# Varying a nanobody against a Bacteroidota HD domain protein

A tyrosine sits on a loop of this HD domain-containing protein from Bacteroidota, flanked by threonines and close to a helix bearing leucines and a phenylalanine. The starting nanobody was modelled with CDR1 along that loop and CDR3 against the nearby helices.

Target sequence: MSFRKLKVFIIQKLQSEIPQTLSYHGVHHTLEVLEVCNQYIKRLKIAKREAELLRTAALLHDTGFIWTYTKHEERGVSFAREILPDWGFHENEIDRISKMILATRIPQKPQNLLEEILCDADLDYLGTNRFYTIGSTLYRELLTFKLIDNEDSWDKIQINFLSHHRYHTKYGKKYREPQKRHNLETIFRRKGFQKEDIESDL

Starting nanobody: EVQLVESGGGLVQPGGSLTLSCAASGSDLSMFDMAWYRQAPGKKRELVAGIGSGGGTEYADSVKGRFTISRDNAKNSVYLQMNSLRAEDTAVYYCAVEVEWTDPSHHWGQGTLVTVSS

Backbone model:
Amino acid sequence: MSFRKLKVFIIQKLQSEIPQTLSYHGVHHTLEVLEVCNQYIKRLKIAKREAELLRTAALLHDTGFIWTYTKHEERGVSFAREILPDWGFHENEIDRISKMILATRIPQKPQNLLEEILCDADLDYLGTNRFYTIGSTLYRELLTFKLIDNEDSWDKIQINFLSHHRYHTKYGKKYREPQKRHNLETIFRRKGFQKEDIESDL
Amino acid sequence: EVQLVESGGGLVQPGGSLTLSCAASGSDLSMFDMAWYRQAPGKKRELVAGIGSGGGTEYADSVKGRFTISRDNAKNSVYLQMNSLRAEDTAVYYCAVEVEWTDPSHHWGQGTLVTVSS
């Protein structure tokens, strides 16, 4: 019934069942996303019940990685629908939590404020000074699966992703987009390629 | 680095059968969705069959009832049993791993040619 008890249950499940090889998609990522959601809740004065739905979605959004890498969002929704009735959520609330989890799928297409907040929280690091530190954990995760083989391939993935990603909330657009652009420009300089060269002189 | 190697292609008469295999090496792909695609000359590559990490399957309408996808996670392998082959099944068949958020969203093998001809 309480979020505190649900959090303990889910964190213990993630700690014991998430593959240890997931250097990015581990328990720490879920906790970081939840913390960023808490900052948005305070900043935007999100009402108590809405805040609980958002925190619950954040807590559950990566549980699918226990079972699958591909389409982990859908598998996470299946898990949420299985357990949340026992935690006092009504069907309408479970549907809203499920839609928030699904909205984190790339490309993100959130349809309301709570979905936007979770999407921005999930990718908060892209627009921060921690971009390279946190990004390197995802690079290592992909290397562990042998799905990429070198930093050049990783840079191409990041360039494409950052070029198409946009923050959704007013806060993300104002305070995260500028640093994200700087991070993207730094990758271009490292590769000797400037995306802006098409639009500007030296 | 993960490598996908397809085998089992060849020349077969209409109505015949083939089994395609895809052996993955370099990484355990049991947590990923896998698929078979095909590409006929001058056509776009199209999905033939998919199999999820949990074993759920999907099929293109043109192959339902004739083709069966399966996987063996212990052997890190995916199979396509093709029965009642038709001339329109002639194509290069590709094994793929789906990694949705990367671009490209698939990792491909080199392909194996299937020719259905009398």

The structures were computed rather than measured, and each mutation's effect was likewise inferred from how a model rated the predicted interface. Every mutant was made from, and compared with, the best design so far, called the incumbent. Numbering runs sequentially along each chain and follows no antibody scheme.

Mutant 1. S27V, in CDR1, made predicted affinity far lower. The serine had rested on target F145 and hydrogen-bonded to its backbone. Valine has no hydroxyl to make that bond, which may explain the drop, though the mutant could not be placed reliably on the target.

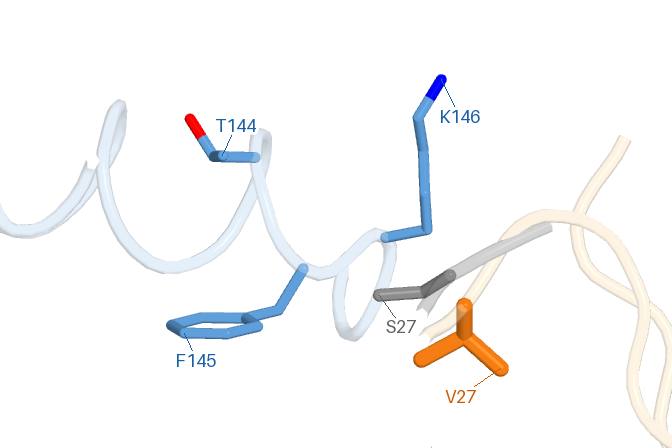
S27V, with the mutant laid onto the earlier design's pose, showing the old side chain in gray, the new one in orange and target T144, F145 and K146 in blue. Only one of the repeated predictions is pictured each time, with dashes for its possible hydrogen bonds; only those that persist from model to model count as bonds in the text.

Mutant 2. With T102L, in CDR3, predicted affinity was higher. Threonine had touched target I157, while leucine also reached L142 and L147, although binder V2 lost its contact with L147. A longer, nonpolar side chain probably suited this greasy surface better. The mutant became the incumbent.

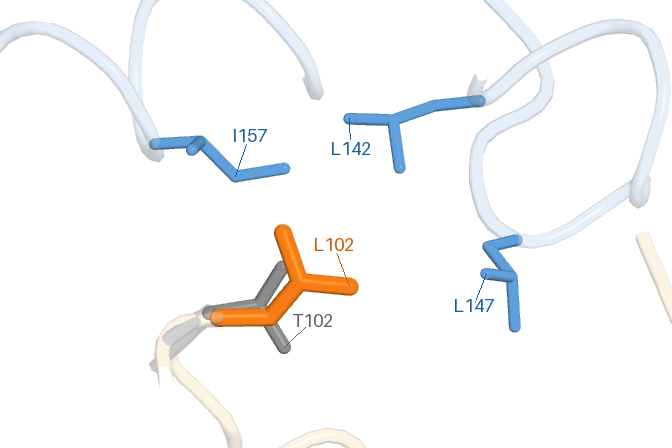
T102L beside target L142, L147 and I157.

Mutant 3. F32V, in CDR1, gave far lower predicted affinity. The phenylalanine had nestled among target Y69, F145 and L147, bridging separate stretches of the chain. Valine is probably too short to span them, and no convincing binding mode emerged.

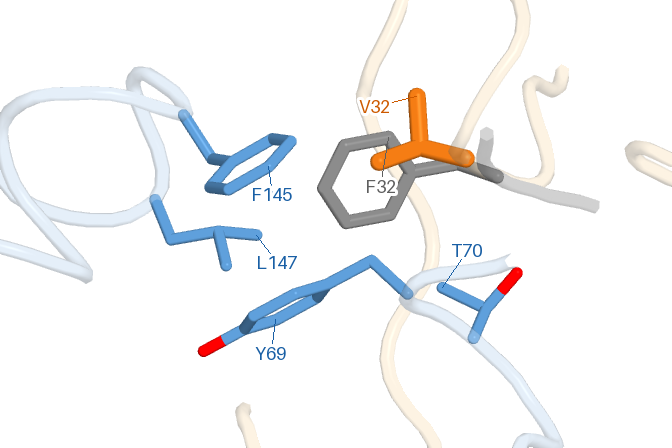
F32V with target Y69, T70, F145 and L147.

Mutant 4. For M31G/W101V, spanning CDR1 and CDR3, predicted affinity was far lower. Binder M31 had lain against target P19, W67 and T68 while its backbone bonded to the loop, and W101 had covered target Y69, I106, L138 and L142. Both mutations removed nonpolar surface, but with no dependable pose and both made at once, neither could be blamed alone.

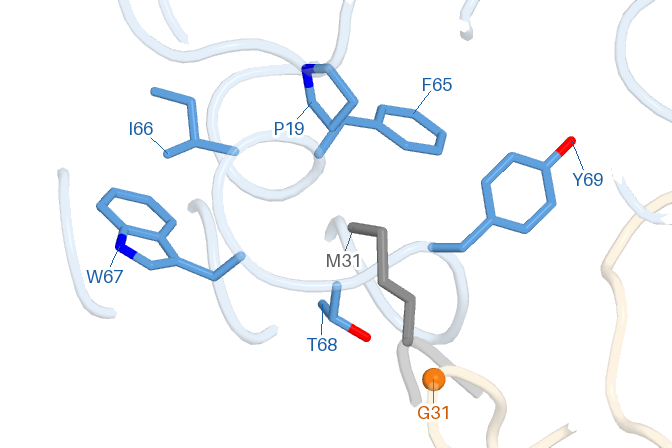
M31G among target P19, W67, T68 and Y69.

Mutant 5. S53A, in CDR2, left predicted affinity about the same. Serine's hydrogen bond to target T68 gave way to simple packing by alanine, suggesting that the hydroxyl contributed little. The incumbent kept its serine.

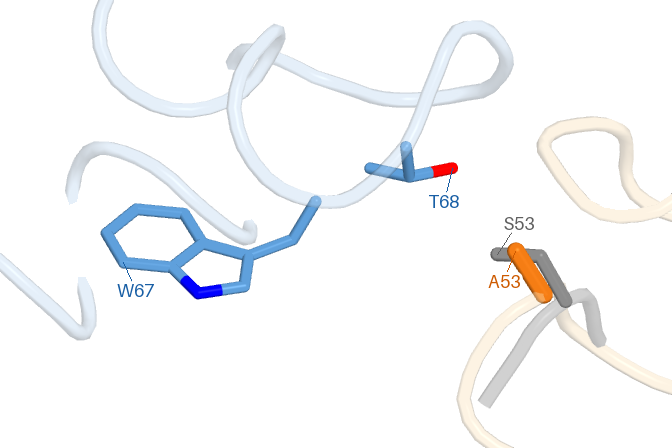
S53A next to target W67 and T68.

Mutant 6. Predicted affinity was essentially unchanged by M31R/W101I. Arginine stopped packing against target W67 but hydrogen-bonded to the backbone of F65 and I66. In CDR3, isoleucine kept only target L142 from tryptophan's footprint. The large ring seemed dispensable in this combination, though the mutations could have offset each other. Neither was carried forward.

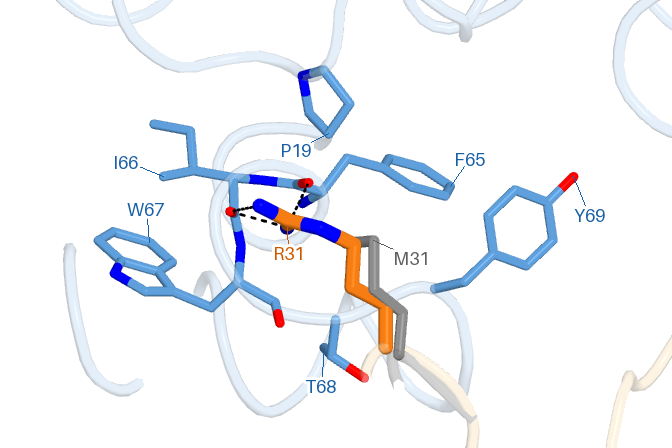
M31R near target P19, F65, I66, W67 and T68.

Mutant 7. F32W sent predicted affinity far lower. Tryptophan kept this CDR1 position aromatic, yet the nanobody no longer had a trustworthy pose. Given the valine result, the space among target Y69, F145 and L147 appeared to need a particular size and shape.

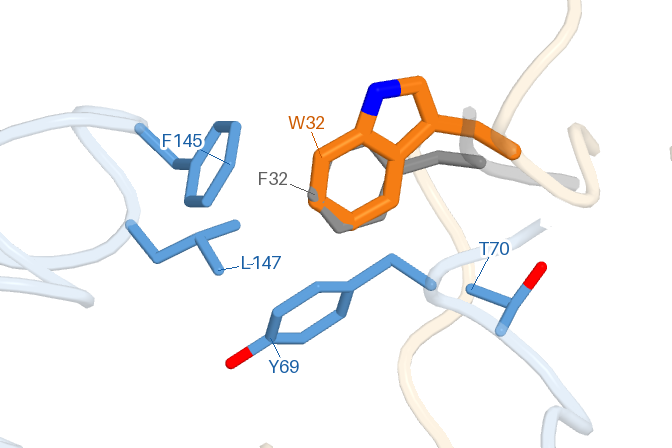
F32W alongside target Y69, F145 and L147.

Mutant 8. H107W, at the end of CDR3, lowered predicted affinity. Histidine had both touched target L147 and hydrogen-bonded to its backbone. Tryptophan kept the touch but lost the bond, and its extra bulk apparently offered nothing in return.

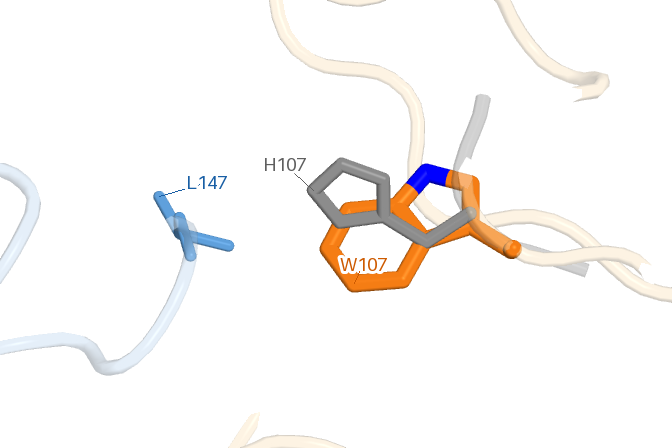
H107W beside target L147.

Mutant 9. After D33E, in CDR1, predicted affinity held roughly steady. Glutamate reproduced aspartate's salt bridge to target K71, along with its packing and backbone hydrogen bond to T70, while binder L102 slipped off target L147. Either acid seemed to serve, and aspartate stayed.

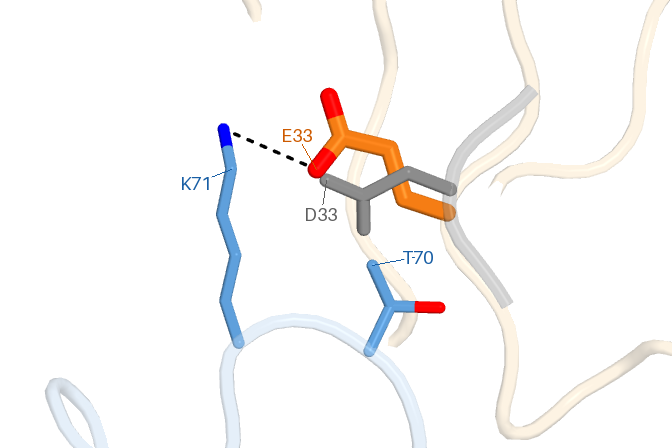
D33E with target T70 and K71.

Mutant 10. S27F came out lower in predicted affinity. The new ring leaned on target F145, but serine's bond to that residue's backbone disappeared. Binder V2, in the framework, also traded its backbone hydrogen bond with target K146 for packing. Both replacements at position 27 thus pointed to a role for the small hydroxyl side chain, though the contacts did not explain why valine cost more.

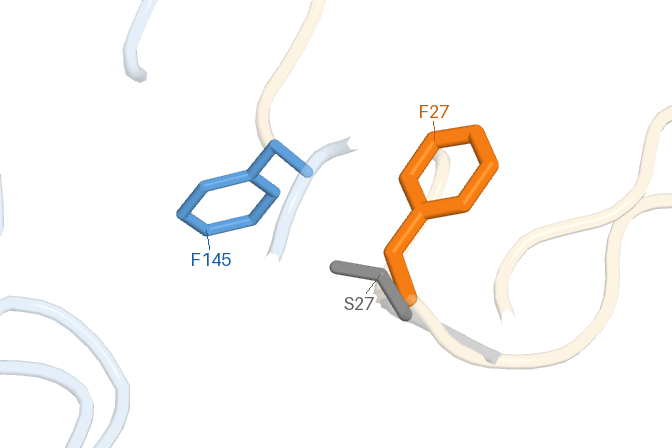
S27F beside target F145, with the old binder laid onto the new pose.

Mutant 11. The CDR3 charge reversal E100K lowered predicted affinity. Glutamate had sat against target K71, whereas lysine only grazed target I106. No salt bridge had been modelled here, but a positive charge may have been unwelcome so near K71.

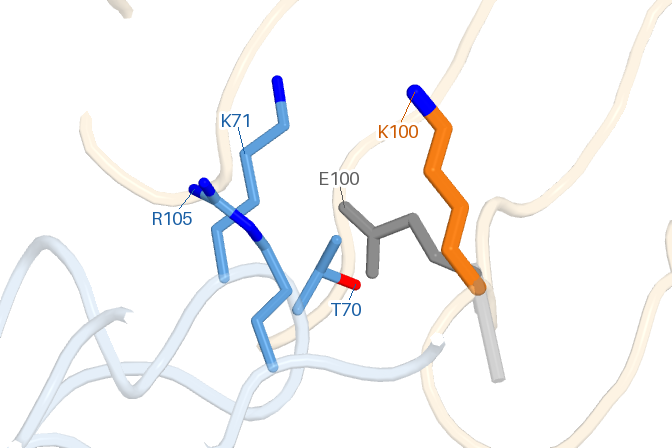
E100K near target T70, K71 and R105.

Mutant 12. With M31H/D33H, both in CDR1, predicted affinity was far lower. The pair replaced the methionine lying on target P19, W67 and T68 and the acid paired with target K71. Either loss could have mattered, and the resulting complex was too uncertain to interpret.

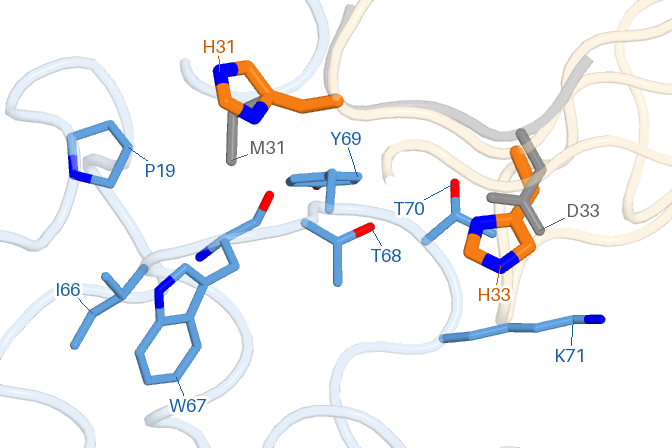
M31H/D33H along target P19, W67, T68, T70 and K71.

Mutant 13. G54E/D103G, in CDR2 and CDR3, produced far higher predicted affinity. Neither original residue had a consistent contact in the incumbent. The new glutamate lay against target W67 and R75 and formed a salt bridge with R75, while the new glycine merely brushed target I106. Binder L102 left target L147 and gained W154 and F161; binder W101 lost target L138, and H107 its bond to L147. The salt bridge, a more flexible CDR3 or both may have been responsible. Both mutations entered the incumbent.

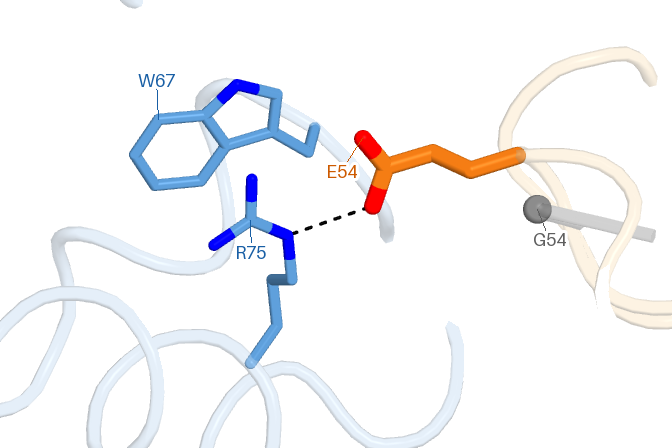
G54E with target W67 and R75.

Mutant 14. L102F made no real difference to predicted affinity. Phenylalanine met target L138, W154, I157 and F161, just as leucine had, and binder S53 gained a bond to the backbone of target W67. The hydrophobic patch seemed to accept either side chain, and leucine was retained.

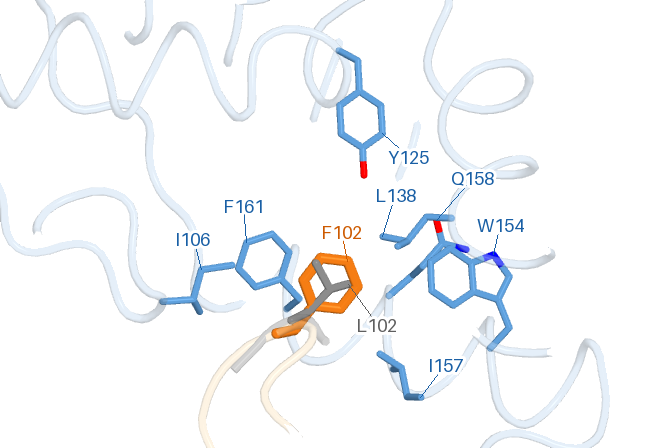
L102F among target L138, W154, I157 and F161.

Mutant 15. On its own, M31R gave lower predicted affinity. Arginine again bonded to the backbone of target F65 and I66, but gave up methionine's packing against W67 and T68. That packing was probably worth more than the new bonds. The neutral result of mutant 6 had come in a different background, with W101I present and the T68 packing intact.

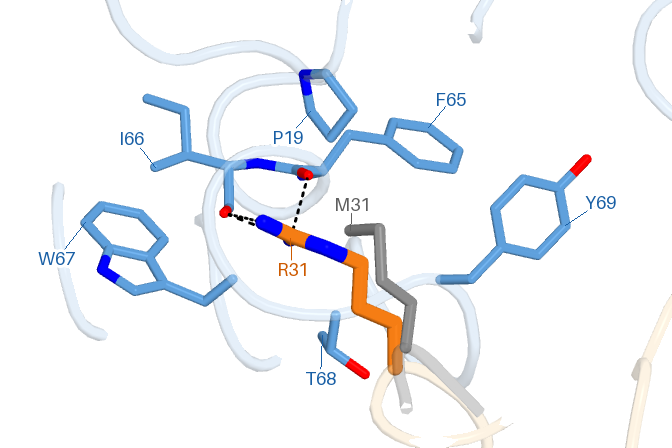
M31R with target P19, F65, I66, W67 and T68.

Mutant 16. Predicted affinity was far lower for F32Y. Adding just a hydroxyl to the ring between target Y69, F145 and L147 left no credible docked arrangement. The polar group may have lacked room or a bonding partner, consistent with the close fit that valine and tryptophan had suggested.

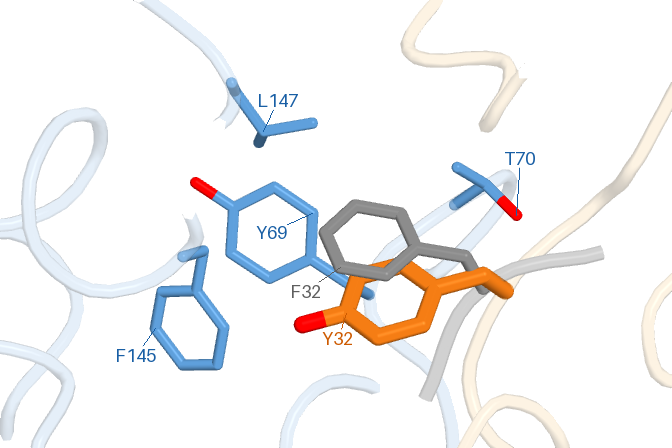
F32Y next to target Y69, F145 and L147.

Mutant 17. W101V, this time alone, yielded higher predicted affinity. Valine kept target L142 and I157 while giving up Y69 and L147. Binder E1 gained packing against target D149 and S53 a bond to the backbone of W67, while binder E100 and H107 came away from target K71 and L147, respectively. These contacts did not clearly explain the gain, though a smaller residue may have eased crowding in CDR3. The result cast suspicion on M31G in mutant 4, with the caveat that the background had changed. Valine was kept.

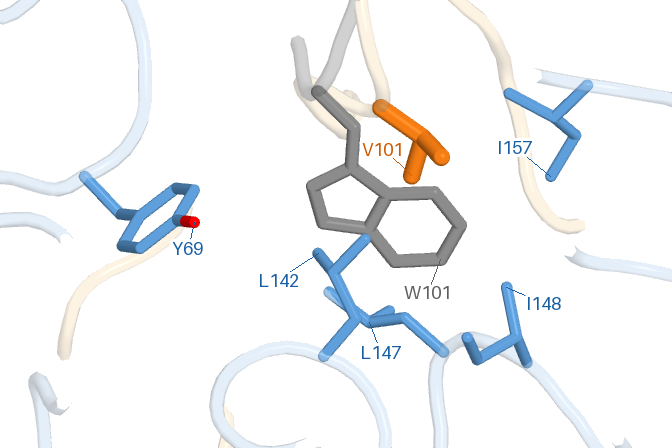
W101V among target Y69, L142, L147 and I157.

The best design overall was mutant 17, carrying G54E/W101V/T102L/D103G. Its interface was confidently modelled, and its predicted affinity was far higher than that of the start.

Final nanobody: EVQLVESGGGLVQPGGSLTLSCAASGSDLSMFDMAWYRQAPGKKRELVAGIGSEGGTEYADSVKGRFTISRDNAKNSVYLQMNSLRAEDTAVYYCAVEVEVLGPSHHWGQGTLVTVSS

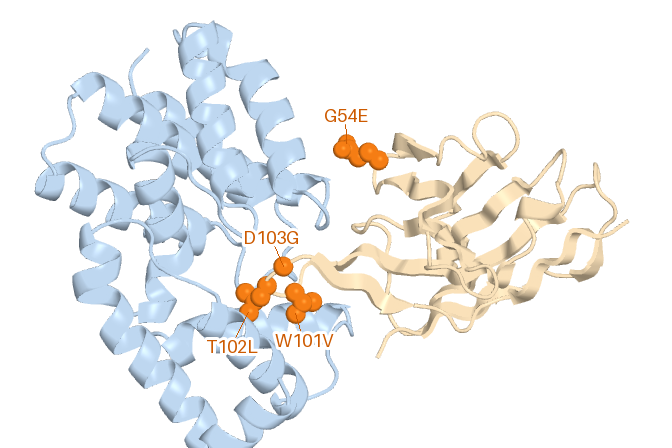
The whole final complex, with the target pale blue, the binder pale orange and the side chains that differ from the start as orange spheres.

The predictions favored a binder whose CDR1 backbone bonded to the target loop from T68 to T70, supported by closely fitting side chains. That meant serine at binder position 27 to reach the backbone of target F145, methionine at 31 to cover target P19, W67 and T68, and phenylalanine at 32, where every replacement tried was very costly. At 33, either acid paired with target K71.

In CDR3, they favored a compact valine at 101 and a larger hydrophobic residue, leucine or phenylalanine, at 102, facing target L138, W154, I157 and F161. Glycine at 103 and a CDR2 glutamate at 54, opposite target R75, were favored as a pair. The changes to avoid, by these predictions, were hydrophobic residues at 27, arginine alone at 31, a smaller, larger or more polar residue at 32, lysine at 100 and tryptophan at 107.